A binding site built largely from β-strands offers little to grip, and on this CopC domain-containing protein from Actinomycetota, greasy side chains lay among charged ones. A binder had to cover the first kind without leaving the second buried and unpaired. Here the binder was a nanobody, numbered sequentially rather than by an antibody scheme.

Target sequence: MRNLKVLLLAVGLLLSSNQIAFAHAELIKSFPVANSTLTKSPSFIQLEFGETLTTLRSKTVNSITILDSNSHKIATSKILVKKGIARVEIIDKLKLGRYSIKYRVVSADGHVLKSQFKFTLR

Starting nanobody: QVQLQESGGGLVQAGGSLRLSCAASGSISSDLTATWYRQAPGKQREWVATMINPRDIFYASSVEGRFTLSRDNAKNTVYLQMNSLKPEDTAVYYCNLSNYAENYWGQGTQVTVSS

Structure prediction before any mutation:
Amino acid sequence: MRNLKVLLLAVGLLLSSNQIAFAHAELIKSFPVANSTLTKSPSFIQLEFGETLTTLRSKTVNSITILDSNSHKIATSKILVKKGIARVEIIDKLKLGRYSIKYRVVSADGHVLKSQFKFTLR
Amino acid sequence: QVQLQESGGGLVQAGGSLRLSCAASGSISSDLTATWYRQAPGKQREWVATMINPRDIFYASSVEGRFTLSRDNAKNTVYLQMNSLKPEDTAVYYCNLSNYAENYWGQGTQVTVSS
């Protein structure tokens, strides 16, 4: 039992030192790029993950939400999911300003990935 | 530089078919995503279909099974085959081609489905 506690601490330290190695379980790539500034209104949001996402009841368990600076939702398509990609089409041209992208996706093996990031359109 | 032109709209009776075309003038990237939208008078624009690539094609539930999105890269043209048309499909249809760097819109084509 005492050796198990030491092993768990050592494994925990190894896992923390290898956080880049866990990037495939999280967001690998986004458009817009997180914290970027765009000069053209994007027509979509696309998120790429290191794991295959579930398509089972996808509109219920997976979401991408775009909020303007007043926290009002921007109209989009339903979420489109294939392999490690989650995407929405943006219905209307965006006004200049700051936007928050909030997402929740579920991997095919049941991991929930939930986070947010921002971009600016100027 | 690049211009998109939709065509193939018109008047059709319910149950009929139309094929919309979206032709690009000039050179475009082969990796552009094709998306169709529609807007009926007095209503908000709605998403219809997206082709990310030839194997990844998605439809709004209101049109799935009736509409087919396709692309002919040799002609720089995207098609929307619309079968089993309903009066609810009456709208101006808009084509968009986009990727991370490029974003092109057409002017729209009117589709009218009479009962």

All structures and changes in binding were computed, and none was checked by experiment. In the starting model, the nanobody's framework and CDR2 lay along the target's stretch from S77 to I91, while CDR3 reached toward the target's F31, S43 and F44. Each step mutated the baseline, meaning the best design up to that point.

## Step 1: Positions 52 and 59

Changing I to V at position 52 and Y to R at position 59 greatly weakened predicted affinity. In CDR2, I52 had rested against the target's R87, and the backbone of Y59 had hydrogen-bonded to the target's K78. The variant had no reliable pose. Valine may have been too short, or arginine unwelcome near a lysine, but the two effects could not be separated.

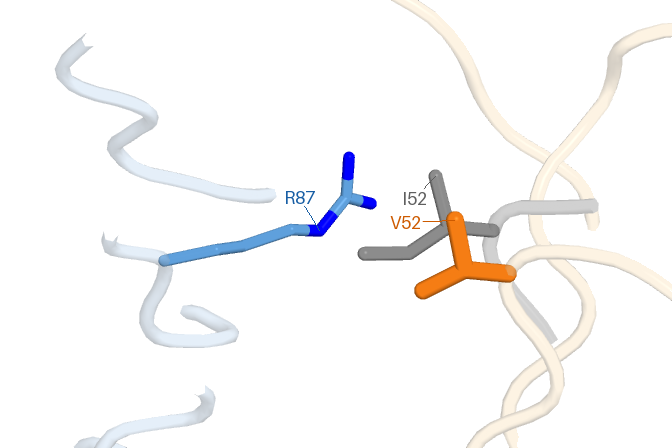
I to V at position 52 beside R87, with the old side chain gray, the new one orange and target residues blue. Only one of the repeated predictions is pictured each time, with dashes for its possible hydrogen bonds; the description keeps to bonds found in a majority of the models.

## Step 2: Positions 98 and 100

As a result of S to D at position 98 and Y to N at position 100, much of the predicted affinity was lost. In CDR3, S98 had hydrogen-bonded to the target's S43. Y100 had lain against the target's K29, F31 and F44 and hydrogen-bonded to its Q46. The pair added a negative charge and removed a ring, and no dependable complex emerged.

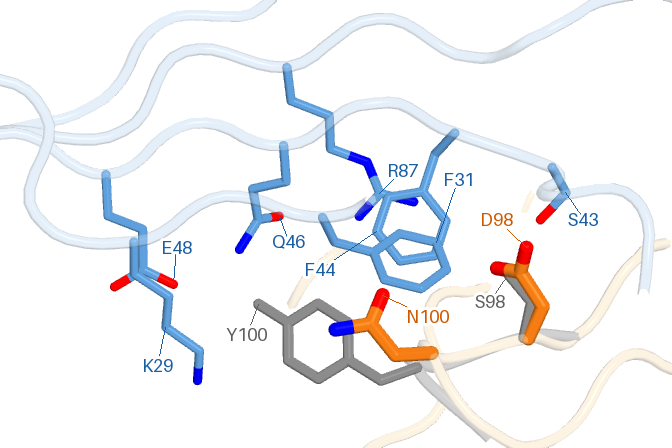
S to D at position 98 and Y to N at position 100, laid onto the earlier pose near target F31, S43 and F44.

## Step 3: Positions 58 and 96

With F to I at position 58 and N to M at position 96, predicted affinity fell steeply. F58 in CDR2 had covered the target's L80 and V81, whereas N96 in CDR3 only grazed its S43. Isoleucine is hydrophobic but lacks a flat face, a possible cost that was not tested alone. The variant could not be placed with confidence.

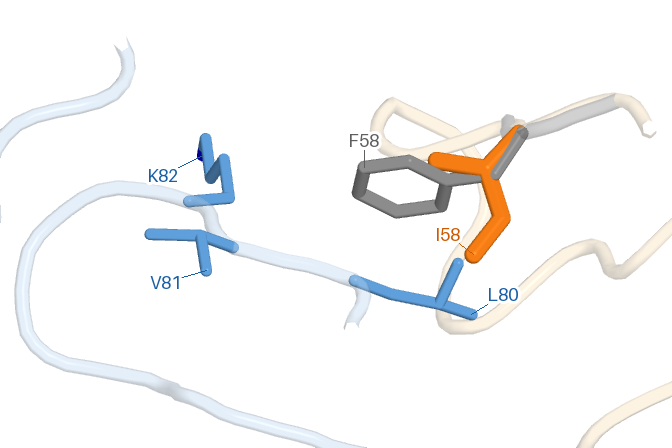
F to I at position 58, laid onto the earlier pose beside target L80, V81 and K82.

## Step 4: Positions 100 and 103

After Y to L at position 100 and N to S at position 103, computed affinity stood far below the baseline. Leucine could not reproduce the tyrosine's hydrogen bond to target Q46, and serine offered less reach than N103, which had bonded to the backbone of target S41. With the pose unresolved, either CDR3 mutation could have been responsible.

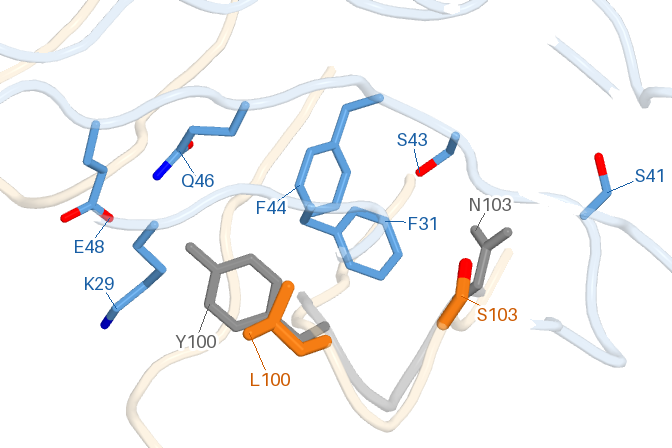
Y to L at position 100 and N to S at position 103, near target F31, S41, F44 and Q46.

## Step 5: Position 33

The effect of T to E at position 33 was a large reduction in modelled binding. T33 in CDR1 had touched the target's R87, so glutamate might have seemed a natural partner. The target's E89 was also close, however, and repulsion may have outweighed that attraction. No credible pose was found.

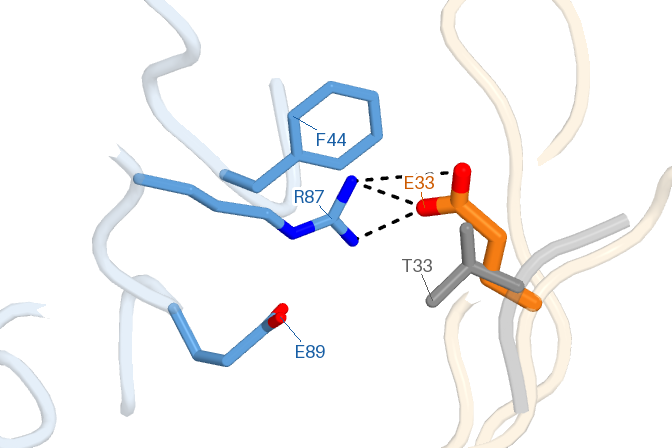
T to E at position 33, with target F44, R87 and E89.

## Step 6: Positions 58 and 96

Once F to Y at position 58 and N to D at position 96 were introduced, binding was expected to decrease. The nanobody adopted a different pose. Y58 lay against the target's F31, K40 and P42, away from the L80 and V81 that F58 had covered, and D96 formed a salt bridge with the target's K29. These new contacts apparently did not repay the loss of the original arrangement.

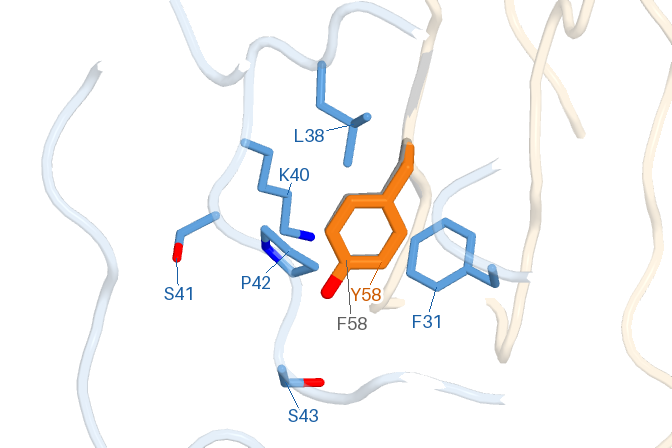
F to Y at position 58, with the old binder laid onto the new pose near target F31, K40 and P42.

## Step 7: Position 99

Changing N to Q at position 99 sharply weakened predicted affinity and left the pose uncertain. N99 in CDR3 had only brushed the target's F44, and glutamine kept the same amide group. So slight a contact did not explain the result.

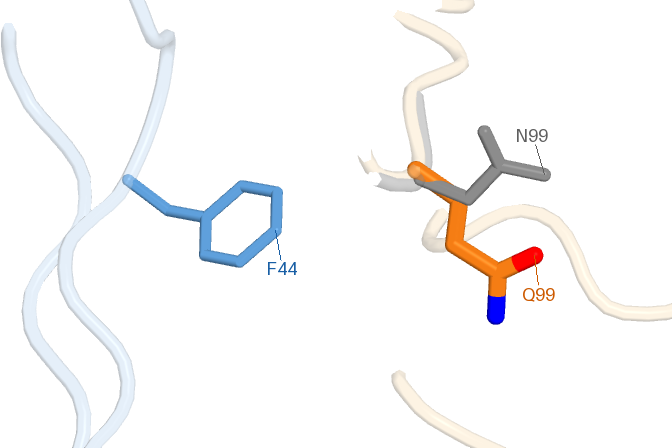
N to Q at position 99, laid onto the earlier pose beside target F44.

## Step 8: Position 101

As a result of A to G at position 101, a great deal of predicted affinity was lost. A101 had scarcely reached the target's K40, yet the variant had no trustworthy pose. Glycine frees the backbone, so a looser CDR3 was a plausible cause.

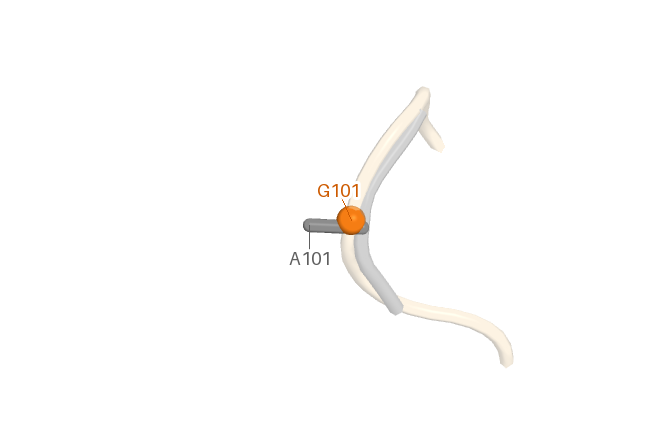
A to G at position 101, with no target residue close enough to be drawn.

## Step 9: Position 52

With I to F at position 52, predicted affinity fell a long way. No convincing arrangement replaced the one in which I52 met the target's R87. Aromatic rings can stack on arginine, but this one may have been too bulky for the space.

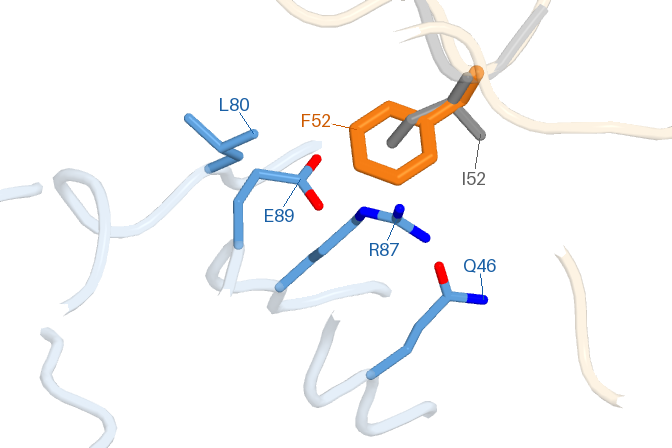
I to F at position 52, laid onto the earlier pose among target Q46, L80, R87 and E89.

## Step 10: Position 35

Computed affinity after T to H at position 35 stood far below the baseline. The small T35 of CDR1 had sat against the target's E89. Histidine can pair with a carboxylate, but the variant gave no settled pose, suggesting that the ring lacked room here.

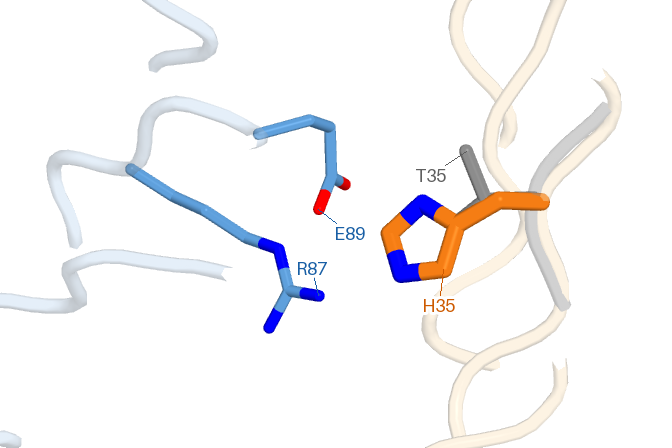
T to H at position 35, laid onto the earlier pose near target R87 and E89.

## Step 11: Position 100

Y to N at position 100, now made alone, greatly reduced modelled binding. Asparagine offered little surface to replace the tyrosine's packing on target K29, F31 and F44, and the pose was again unreliable. This mutation was therefore sufficient for a loss like that of step 2, leaving the effect of D98 unknown.

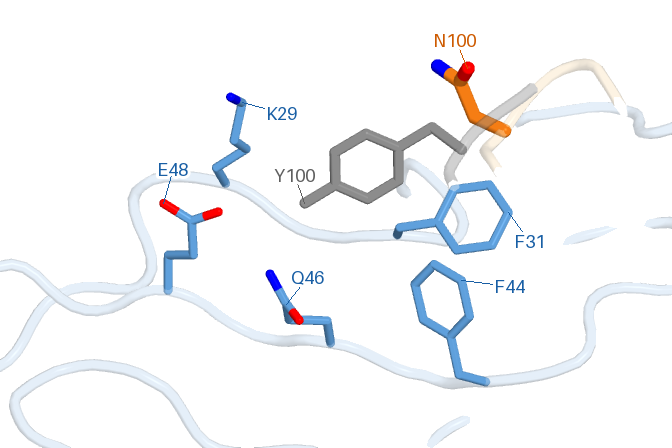
Y to N at position 100, with target K29, F31, F44 and Q46.

## Step 12: Position 100

With Y to F at position 100, binding was expected to decrease markedly. The ring remained, but the hydroxyl available to bond with target Q46 was gone, and no firm pose was obtained. Hydrophobic bulk alone was apparently not enough. The starting design remained the baseline.

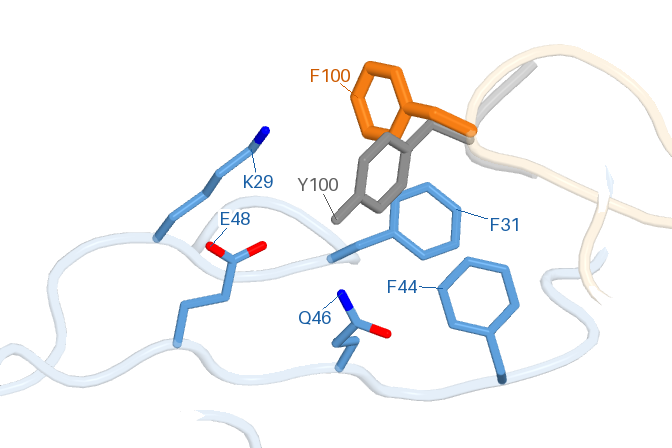
Y to F at position 100, laid onto the earlier pose near target F31, F44 and Q46.

## Step 13: Position 52

Changing I to L at position 52 improved predicted affinity. L52 packed on the target's R87 as I52 had, and the nanobody's framework residue Y37 gained contact with the target's E89. Leucine has the size of isoleucine but branches farther from the backbone. Taken with the valine and phenylalanine variants, this suggested a space sensitive to both size and shape. L52 was carried forward.

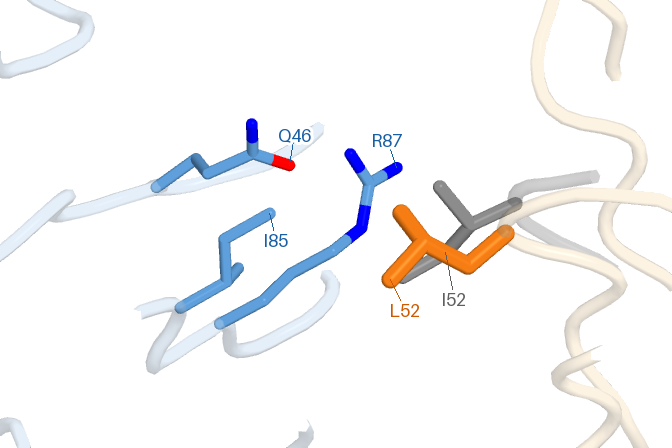
I to L at position 52, with target Q46, I85 and R87.

## Step 14: Position 100

As a result of Y to N at position 100 on the new baseline, predicted affinity was again largely lost. In this model, Y100 packed only on the target's F31, and N100 kept that contact. The partners alone thus did not explain the drop, although the shorter side chain presumably covered less of the ring.

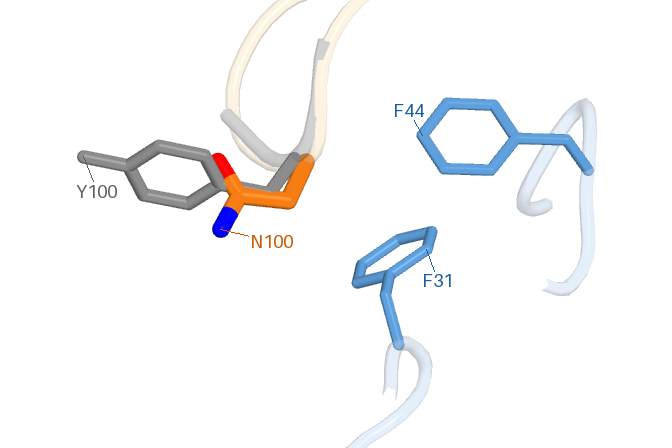
Y to N at position 100, beside target F31 and F44.

## Step 15: Position 103

With N to R at position 103, predicted affinity rose. R103 preserved the hydrogen bond to the backbone of target S41 and also packed against that residue, while the nanobody's S98 lost its bond to target S43. Arginine combines a long stem with a hydrogen-bond donor, which may have let it anchor CDR3 and cover more surface. R103 joined L52 in the baseline.

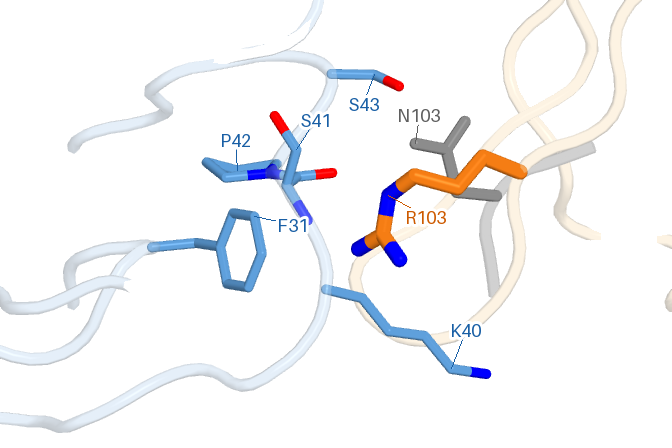
N to R at position 103, with target K40, S41, P42 and S43.

## Step 16: Position 50

Computed affinity after T to H at position 50 stood far beneath the baseline. T50 in CDR2 had packed on the target's L80 and E89 and hydrogen-bonded to the latter. The variant could not be positioned reliably. As at position 35, a ring replacing a compact threonine probably crowded the interface.

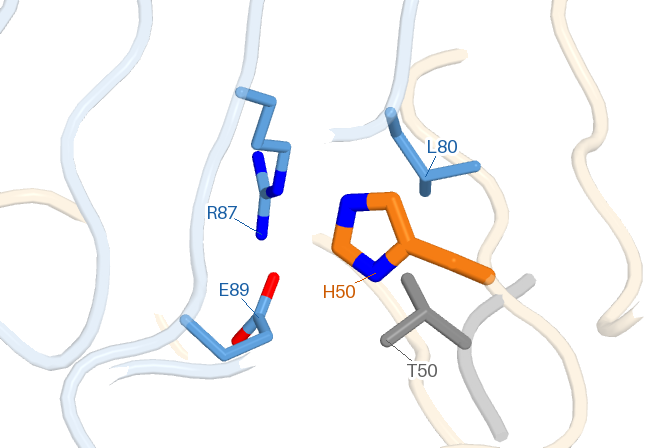
T to H at position 50, among target L80, R87 and E89.

## Step 17: Positions 98 and 100

Together, S to H at position 98 and Y to K at position 100 improved modelled binding. S98 had only skimmed the target's S43 and F44, but H98 packed on S43 and hydrogen-bonded to both S43 and E89. K100 lay against target F31 and F44, where Y100 had met only F31. Lysine's long stem may have supplied packing while retaining a polar tip.

The interface also shifted elsewhere. The nanobody's R45 gained a salt bridge with target D92, its S61 bonded to target K59, and its R103 packed on target S43. Its T33 and T35 lost their contacts with target R87 and E89, respectively, and T50 gave up its hydrogen bond to E89. Both mutations were kept, and neither could be credited alone.

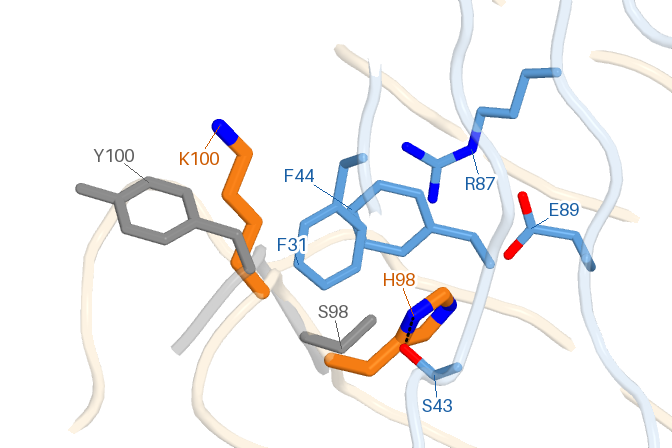
S to H at position 98 and Y to K at position 100, with target F31, S43, F44 and E89.

## What the predictions favored

The best design carried L52, H98, K100 and R103. It was predicted to bind far better than the start, with a confidently modelled interface.

Final nanobody: QVQLQESGGGLVQAGGSLRLSCAASGSISSDLTATWYRQAPGKQREWVATMLNPRDIFYASSVEGRFTLSRDNAKNTVYLQMNSLKPEDTAVYYCNLHNKAERYWGQGTQVTVSS

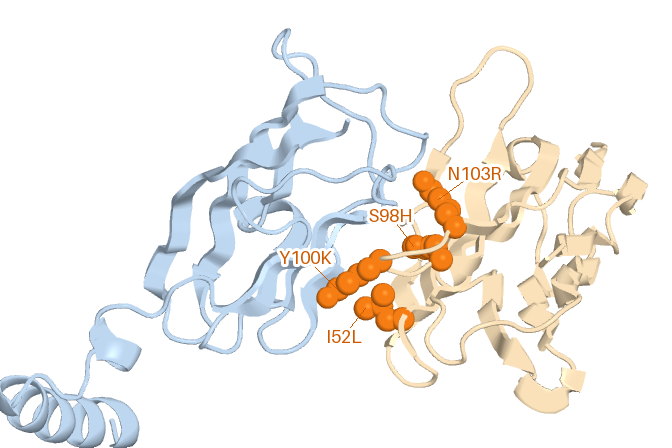
The final complex, with the target pale blue, the binder pale orange and the mutated side chains as orange spheres.

The predictions favored keeping a largely hydrophobic core: the nanobody's W47, T50 and F58 around target L80, and its Y37 and R45 against target I91. Polar links surrounded it, from binder D56, R45, Y59 and S61 to target K82, D92, K78 and K59, respectively. Many of these positions were never varied, so their importance was inferred from contacts.

Against target R87, position 52 did best with leucine. CDR3 favored histidine at 98, bridging target S43 and E89, together with a long, polar-tipped side chain at 100 across target F31 and F44. Position 103 favored arginine, which in the final model bonded to the backbone of target I90 and I91.

The predictions argued against histidine at 35 or 50, glutamate at 33, phenylalanine at 52, and asparagine or phenylalanine at 100. Even glutamine at 99 and glycine at 101 were disfavored, so the models called for preserving the lightly contacting residues of CDR3 as well.